The target is a PAS domain S-box-containing protein from Cyclobacteriaceae, possibly just one domain of it: MSYKTLVLTDLQQTIFWVNAGFQRMTGYAADYAIGKKPTFLQGVSTSEKVKCRIRNKLNTGNRVSEIITNYKKNGLAYDCLITIIPLFDSHQVITHYLALEREAA

The starting design is a 93-residue minibinder: MEDEDIIDVEDIGGFDPTDPEVIEAFRFMFSIADEFVETTGLSDDEQIDLFKKLYKAIIEFMEAAAKGKTDFDIDGLRRVLYRILEDFKKEKQ

The two are predicted to dock like this:
Amino acid sequence: MSYKTLVLTDLQQTIFWVNAGFQRMTGYAADYAIGKKPTFLQGVSTSEKVKCRIRNKLNTGNRVSEIITNYKKNGLAYDCLITIIPLFDSHQVITHYLALEREAA
Amino acid sequence: MEDEDIIDVEDIGGFDPTDPEVIEAFRFMFSIADEFVETTGLSDDEQIDLFKKLYKAIIEFMEAAAKGKTDFDIDGLRRVLYRILEDFKKEKQ
Repeated sequence: MSYKTLVLTDLQQTIFWVNAGFQRMTGYAADYAIGKKPTFLQGVSTSEKVKCRIRNKLNTGNRVSEIITNYKKNGLAYDCLITIIPLFDSHQVITHYLALEREAA
Repeated sequence: MEDEDIIDVEDIGGFDPTDPEVIEAFRFMFSIADEFVETTGLSDDEQIDLFKKLYKAIIEFMEAAAKGKTDFDIDGLRRVLYRILEDFKKEKQ
């Protein structure tokens, strides 16, 4: 089993949709997450360098894979293996990002 | 650059990604794809390939509806997405 958590966002990383795996991994319900940026998952141990690398690769239209420390609803930190791919419309313009995520062992 | 609340529909191929119908279509796509991935055990690259195919089908369906070539019909979209999943399954045989 590779990825269990899916997150779909717009270009500003506002969450449009999450799958059932999102709640199992993070503790947050879809209703809470939809309409928010994923900053509610971040905390003191979330690396600014990792966030910068992600932002830079997405800005160039490339997919990115990183391990980023996030925080569950109950406050527990976890390392998230995340792969984010840009999704394109018929005019080759990026319209969404798809994140495939799992808790790293 | 943070943008607080405005999305320009012309910037995204003629549909509004905050439109409830658009959101429902993506929610449905990912729900059926997520179930498929859990039951078939796809590799990371296979999952990405599948989601790209499903995403392209949704975009094409919405663009056709926006141009008046077809009415937006969630049941029609469901049938197209299930066909993509069946074809994907056959390719993995």

The site is largely a face of the target's β-sheet, where Leu6, Leu8, Trp17, Ile85, Leu87, Leu98 and Leu100 offer a nonpolar surface alongside polar residues such as Asn19, Asp89, Ser90, Thr95 and His96. The binder covers it with two helices and the loop preceding them. Every structure here, and every gain, loss or tie, is a computed estimate rather than a measurement. Each variant is compared with the parent sequence, the best design up to that point.

## Variant 1: P17V and Y55M

The binder's loop residue Pro17 only grazes target Phe16 and His96, while Tyr55, on helix 2, packs against target Leu87 and His96 and hydrogen-bonds to Thr95 and His96. The variant scores below the parent sequence, and no reliable binding pose emerges. Methionine lacks tyrosine's ring and hydroxyl, a plausible cost, though losing proline's rigidity could also matter.

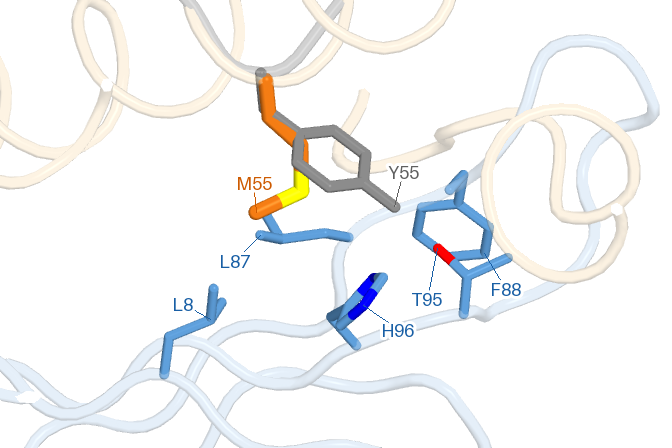
Y55M laid onto the earlier design's pose near target Leu87, Thr95 and His96, with the old side chain gray, the new one orange and target residues blue. These views use one predicted model apiece and draw its polar contacts as dashes; the text goes by what most predictions agree on, which may be fewer bonds.

## Variant 2: D34T and D44A

On the binder's helix 1, Asp34 touches and hydrogen-bonds to target Asn19; on helix 2, Asp44 rests against target Tyr3. Replacing both is predicted to be harmful and leaves the binder's placement uncertain. Threonine may reach Asn19 poorly, but its effect cannot be separated from the alanine's.

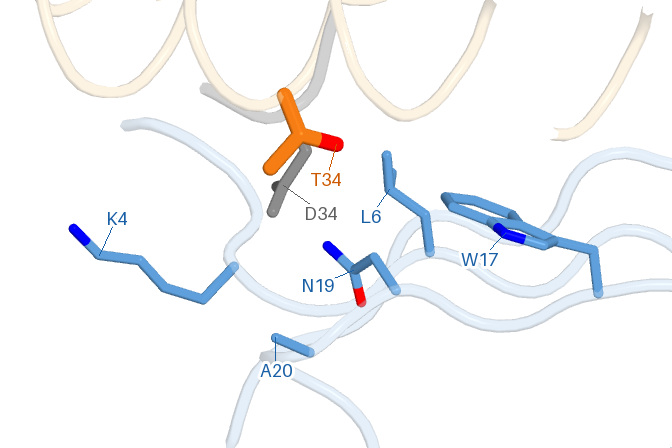
D34T beside target Trp17, Asn19 and Ala20.

## Variant 3: T18Y

Thr18, in the binder's loop, has no lasting contact with the target. With tyrosine there, the design scores above the parent sequence. Tyr18 packs against target Asp10 and Phe16 and hydrogen-bonds to Asp10. Its long ring probably spans a gap that threonine cannot, offering both nonpolar surface and a polar tip. T18Y is carried forward.

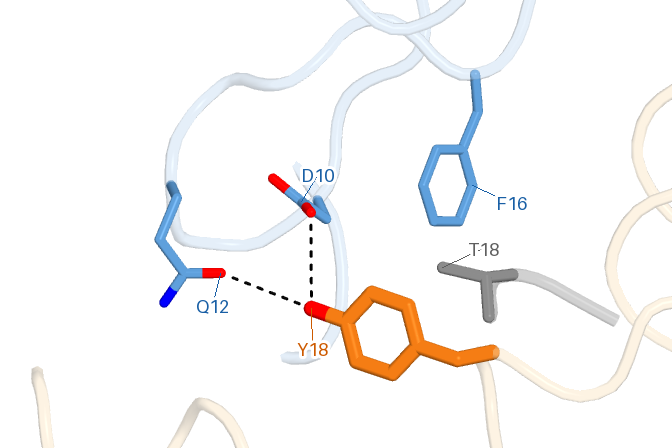
T18Y with target Asp10, Gln12 and Phe16.

## Variant 4: I12T and R27F

The binder's Ile12 packs from the loop onto target Thr95. Arg27, on helix 1, lies against target Trp17 and hydrogen-bonds to the backbone of Phe16. This pair scores below the parent sequence. Thr12 merely brushes target Asp89 and His91, and Phe27 keeps the Trp17 contact but has no donor for the backbone bond. Either loss could be responsible.

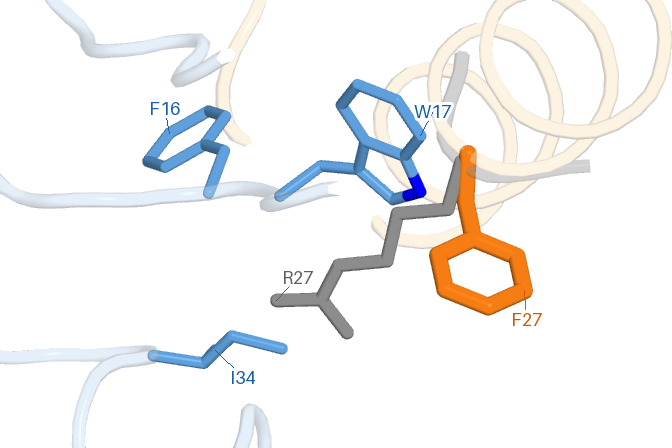
R27F near target Phe16, Trp17 and Ile34.

## Variant 5: F30A and E63D

Phe30, on the binder's helix 1, covers target Leu8 and Trp17. Glu63, on helix 2, hydrogen-bonds to target Ser90 while sitting near the similarly charged Asp89. Shortening both is predicted to be harmful. Ala30 reaches only Trp17, and Asp63 makes no steady contact. Uncovering Leu8 is a likely cost, though the shorter acid may contribute.

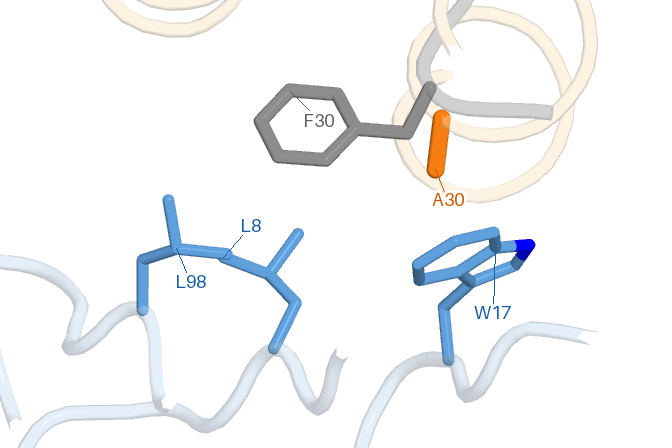
F30A facing target Leu8, Trp17 and Leu98.

## Variant 6: R27V and Y55M

The binder's Arg27 engages target Trp17 and the Phe16 backbone, while Tyr55 packs on target Leu87 and His96 and hydrogen-bonds to Thr95. The variant scores far below the parent sequence, with no dependable pose. Both mutations strip hydrogen-bonding groups from the interface. Met55 has again accompanied a lost pose, but again with a second mutation present.

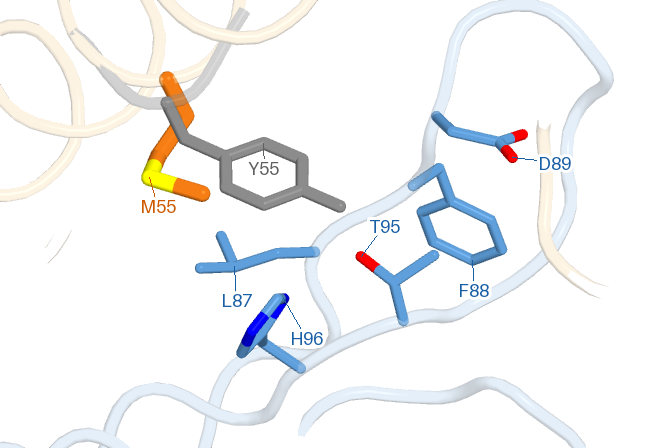
Y55M laid onto the earlier design's pose among target Leu87, Phe88, Thr95 and His96.

## Variant 7: S31D and Y55H

Ser31, on the binder's helix 1, hydrogen-bonds to target Trp17, and Tyr55 holds its place against target Leu87, Thr95 and His96. Together these mutations score far above the parent sequence.

Asp31 keeps the Trp17 bond, and its carboxylate may be a better acceptor for the indole NH. His55 packs on target Leu87, Phe88 and His96 and hydrogen-bonds to Thr95 and His96. A compact polar ring seems to suit this partly polar spot, supplying bonds that methionine cannot. Elsewhere, binder Phe51 gains contact with target Trp17, and binder Asp44 with target Ser2. The credit cannot be divided, and both mutations are kept.

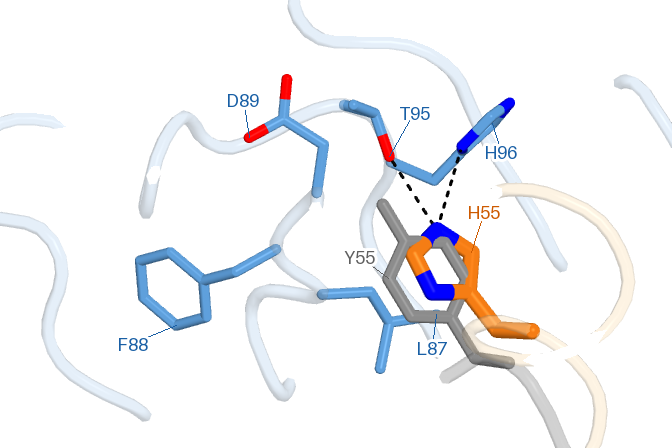
Y55H with target Leu87, Phe88, Thr95 and His96.

## Variant 8: K52R and D71I

The binder's Lys52, on helix 2, sits near another positive charge, target Arg63. Asp71 lies in a binder loop without steady target contact. The pair is predicted to be harmless, with no clear gain. Arg52 adds packing on target Leu87 but retains the like-charge pairing, and Ile71 makes no lasting contact. The parent sequence stays.

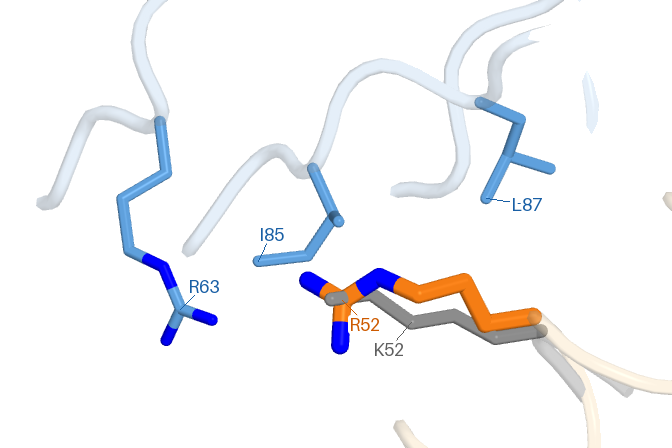
K52R near target Arg63, Ile85 and Leu87.

## Variant 9: D31N and K52M

Binder Asp31 hydrogen-bonds to target Trp17, and binder Lys52 neighbors target Arg63. Neutralizing both scores about level with the parent sequence, so neither mutation is kept. Asn31 preserves the bond, suggesting that charge is not essential there. Met52 removes the repulsion but only skims target Arg63, Ile85 and Leu87. Binder Asp44 also trades target Ser2 for a salt bridge with Arg102, and small effects may cancel.

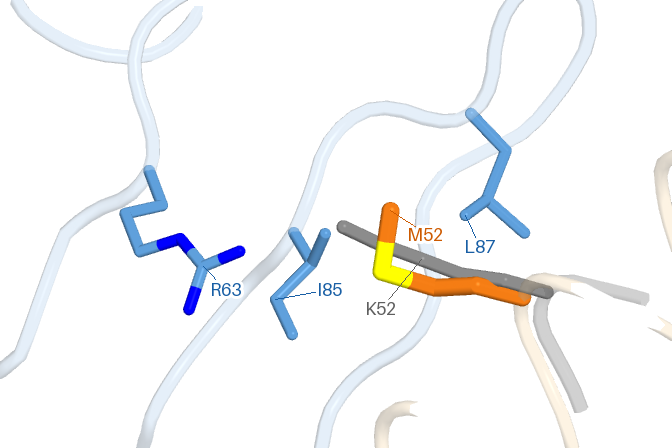
K52M beside target Arg63, Ile85 and Leu87.

## Variant 10: F30V and E38Q

On the binder's helix 1, Phe30 packs against target Leu8 and Trp17, and Glu38 forms a salt bridge with target Arg24. The variant scores below the parent sequence. Val30 retains the same partners, while Gln38 loses the bridge. Nearby contacts rearrange, with binder Phe26 leaving target Leu8. Valine may fill the space less well than a ring, though it is not tested alone.

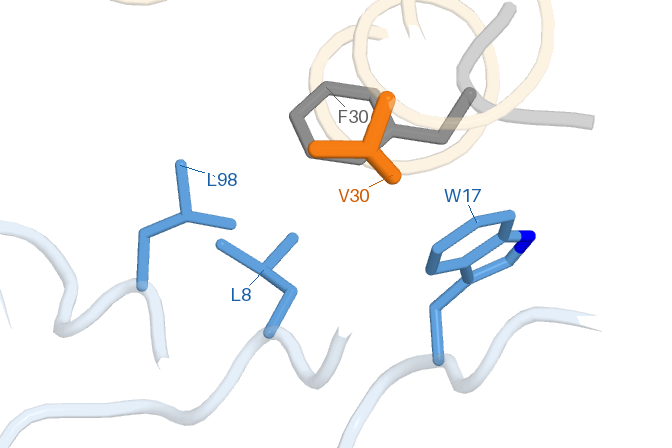
F30V with target Leu8, Trp17 and Leu98.

## Variant 11: F51S and K52M

Phe51, on the binder's helix 2, nestles against target Leu6, Trp17 and Leu98, and Lys52 lies near target Arg63. These mutations are predicted to be harmful. Ser51 hardly reaches the leucines, Met52 grazes target Leu87, and binder Asp34 shifts its hydrogen bond from target Asn19 to the Ala20 backbone. Since K52M was tolerated in variant 9, the likelier cause is a small polar residue replacing a ring on a greasy surface.

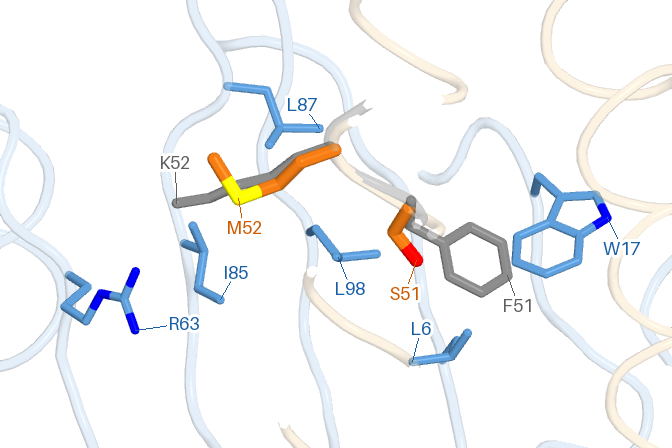
F51S and K52M opposite target Leu6, Trp17, Arg63, Leu87 and Leu98.

## Variant 12: F26Y and D34E

Phe26, on the binder's helix 1, packs on target Leu8 and His96. Binder Asp34 touches target Trp17 and hydrogen-bonds to Asn19. The result scores far below the parent sequence. Tyr26 adds contact with target Phe16, and Glu34 keeps Asn19 but leaves Trp17. The pose shifts, breaking the bond from binder Asp31 to Trp17 and the salt bridge from binder Glu38 to target Arg24. Both replacements are slightly bigger, so a snug fit may be disturbed.

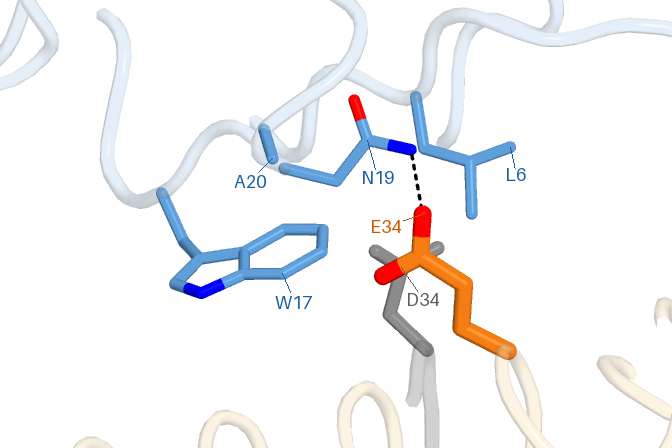
D34E near target Leu6, Trp17 and Asn19.

## Variant 13: E38S and I59L

The binder's Glu38 pairs with target Arg24, and Ile59, on helix 2, packs against target Asp89. This combination is predicted to be helpful. Ser38 has no steady contact, so the salt bridge appears dispensable. Leu59 reaches target Thr95 as well as Asp89, perhaps because it branches farther from the backbone.

The binder's loop also resettles. Pro17 packs on target Thr95, and Tyr18 gives up hydrogen bonds to target Asp10 and Gln12 for one to the Thr95 backbone, plus packing on His96. Neither mutation is tested alone, and both join the parent sequence.

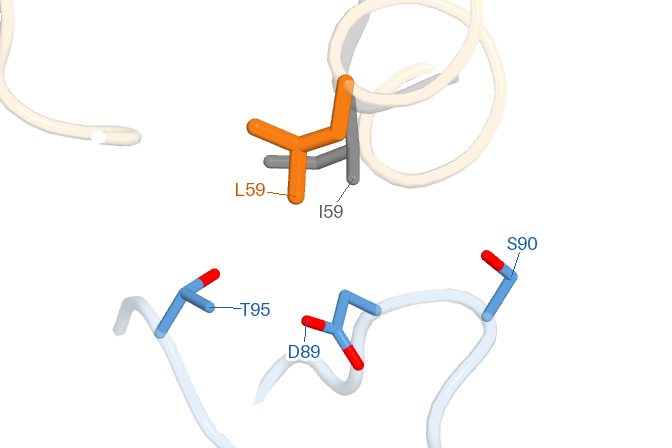
I59L with target Asp89, Ser90 and Thr95.

## Variant 14: E60N

Glu60, on the binder's helix 2, rests against target Ser90. Asparagine here scores below the parent sequence. Asn60 hydrogen-bonds to Ser90, but binder Pro17 and Tyr18 lose their hold on target Thr95 and His96, and Tyr18 bonds to Asp10 again. That loop arrangement may be worth more than the new bond, although why it changes is unclear.

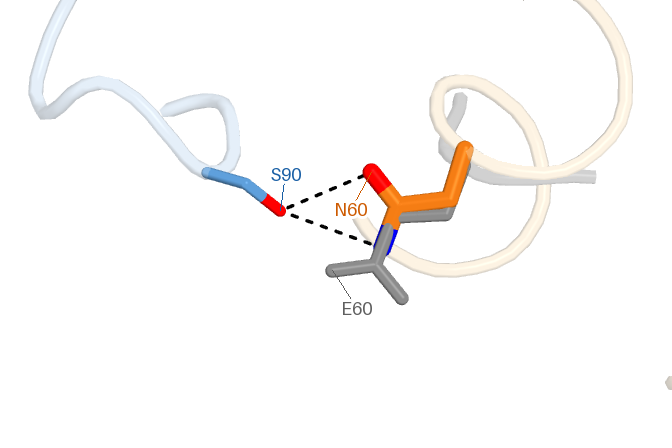
E60N beside target Ser90.

## Variant 15: D34K and K56I

Binder Asp34 contacts target Trp17 and hydrogen-bonds to Asn19, while Lys56, on helix 2, lies against target Asp89 and Ser90. The pair is predicted to be very harmful, and the binder finds no convincing pose. Lysine reverses the charge at 34 and adds length, while isoleucine removes a positive charge beside a target acid. Either could be costly.

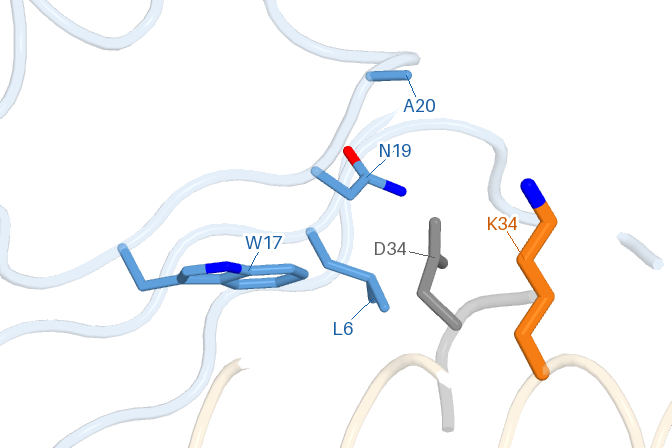
D34K near target Trp17, Asn19 and Ala20.

## Variant 16: F26Y and L59F

The binder's Phe26 contacts target Leu8 and His96, and Leu59 contacts target Asp89 and Thr95. Enlarging both scores far below the parent sequence. The new rings keep the same partners, but the binder's loop loses its contacts with Thr95 and His96. Crowding is possible, and F26Y has now appeared in two large drops, though never alone.

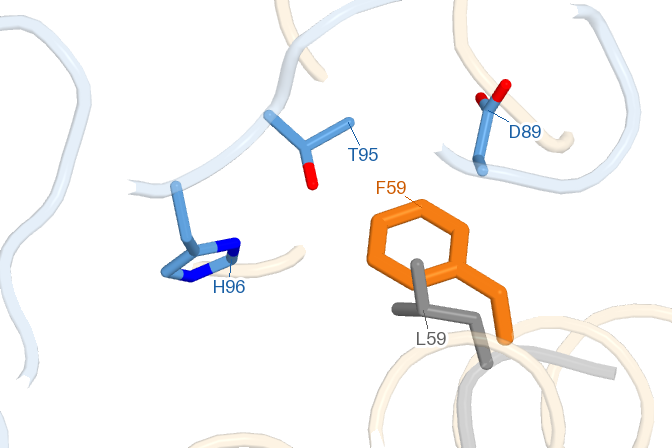
L59F with target Asp89, Thr95 and His96.

## Variant 17: F36Y and L59V

Phe36, on the binder's helix 1, has no regular target contact, whereas Leu59 packs on target Asp89 and Thr95. These mutations are predicted to be harmful. Tyr36 likewise stays off the target, Val59 reaches only Asp89, and the loop again releases Thr95 and His96. Valine, β-branched like the original isoleucine, may lack leucine's reach.

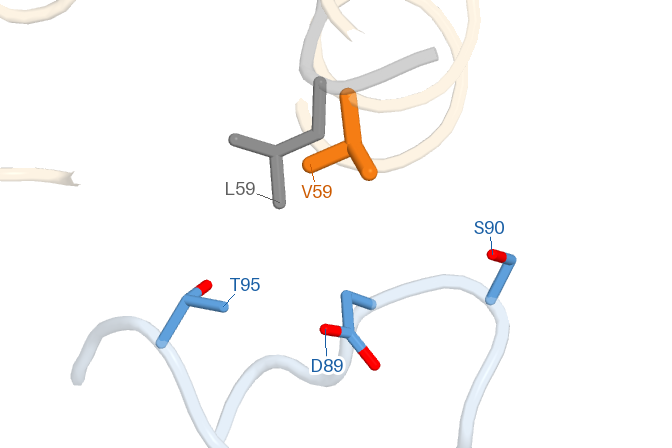
L59V near target Asp89, Ser90 and Thr95.

## Variant 18: K52I

Binder Lys52 still sits close to the positive target Arg63. With isoleucine in its place, the design scores below the parent sequence. Ile52 makes only glancing contact with target Arg63 and Leu87, and the loop's contacts with Thr95 and His96 disappear. Arginine and methionine were tolerated in variants 8 and 9, so a long, flexible side chain may matter more than charge.

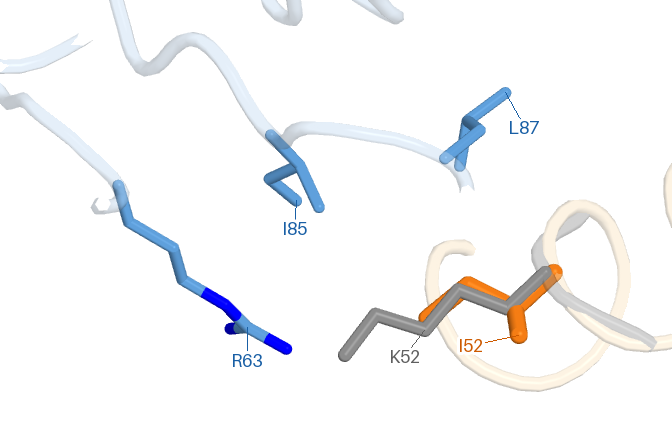
K52I opposite target Arg63, Ile85 and Leu87.

## Variant 19: E63D

In the present parent sequence, binder Glu63 just brushes target His91. Shortening it is predicted to be harmful. Asp63 has no steady contact, and the loop once more loses target Thr95 and His96. So faint an initial contact hardly explains the drop, though aspartate's lower helix propensity might play a part.

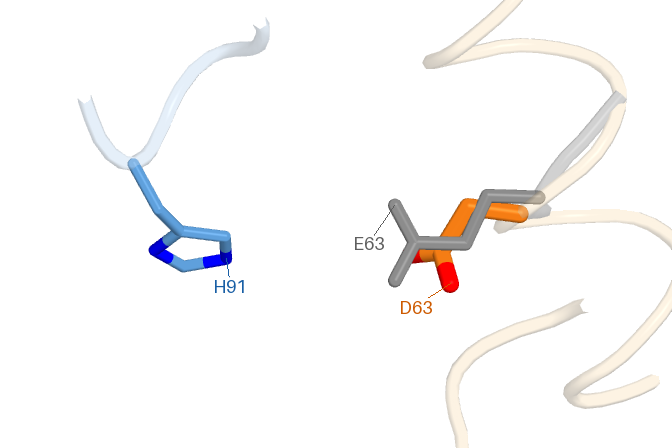
E63D near target His91.

## What the target favors

The best design comes from variant 13, carries T18Y, S31D, E38S, Y55H and I59L, and scores far above the start with a confidently predicted interface: MEDEDIIDVEDIGGFDPYDPEVIEAFRFMFDIADEFVSTTGLSDDEQIDLFKKLHKAILEFMEAAAKGKTDFDIDGLRRVLYRILEDFKKEKQ

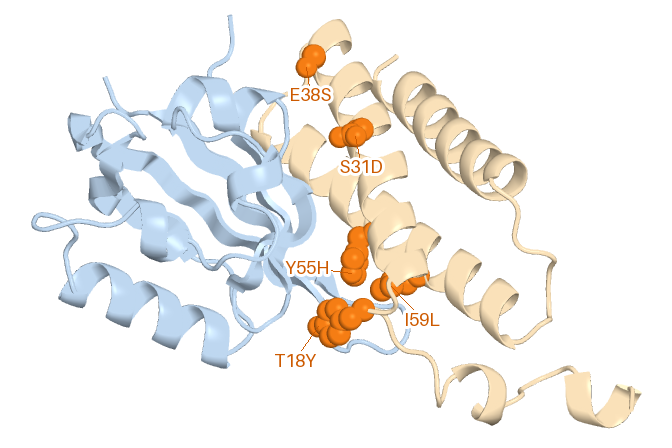
The whole final complex, with the target pale blue, the binder pale orange and side chains that differ from the start as orange spheres.

The predictions favor large nonpolar side chains over the target's sheet: binder Phe26 and Phe30 on target Leu8, Phe51 on Leu6 and Leu98, and Ile48 on Ile85 and Leu100. Around that core they favor well-fitted polar groups: Arg27 bonding to the target's Phe16 backbone, aspartate or asparagine at 31 bonding to target Trp17, and Asp34 meeting target Asn19.

Near target Thr95 and His96, the preferred binder has a small polar ring at 55, leucine at 59 and tyrosine at 18, the only retained mutation whose predicted benefit is shown alone.

The predictions argue against shrinking the binder's Phe30 or Phe51, replacing Asp34, making position 27 nonpolar, or using Tyr26 or Met55, although all that evidence comes from paired mutations. Ile52, Asn60 and Asp63 each score lower alone, and each loosens the loop from target Thr95 and His96. An added hydrogen bond or a removed repulsion is favored only if the rest of the interface holds.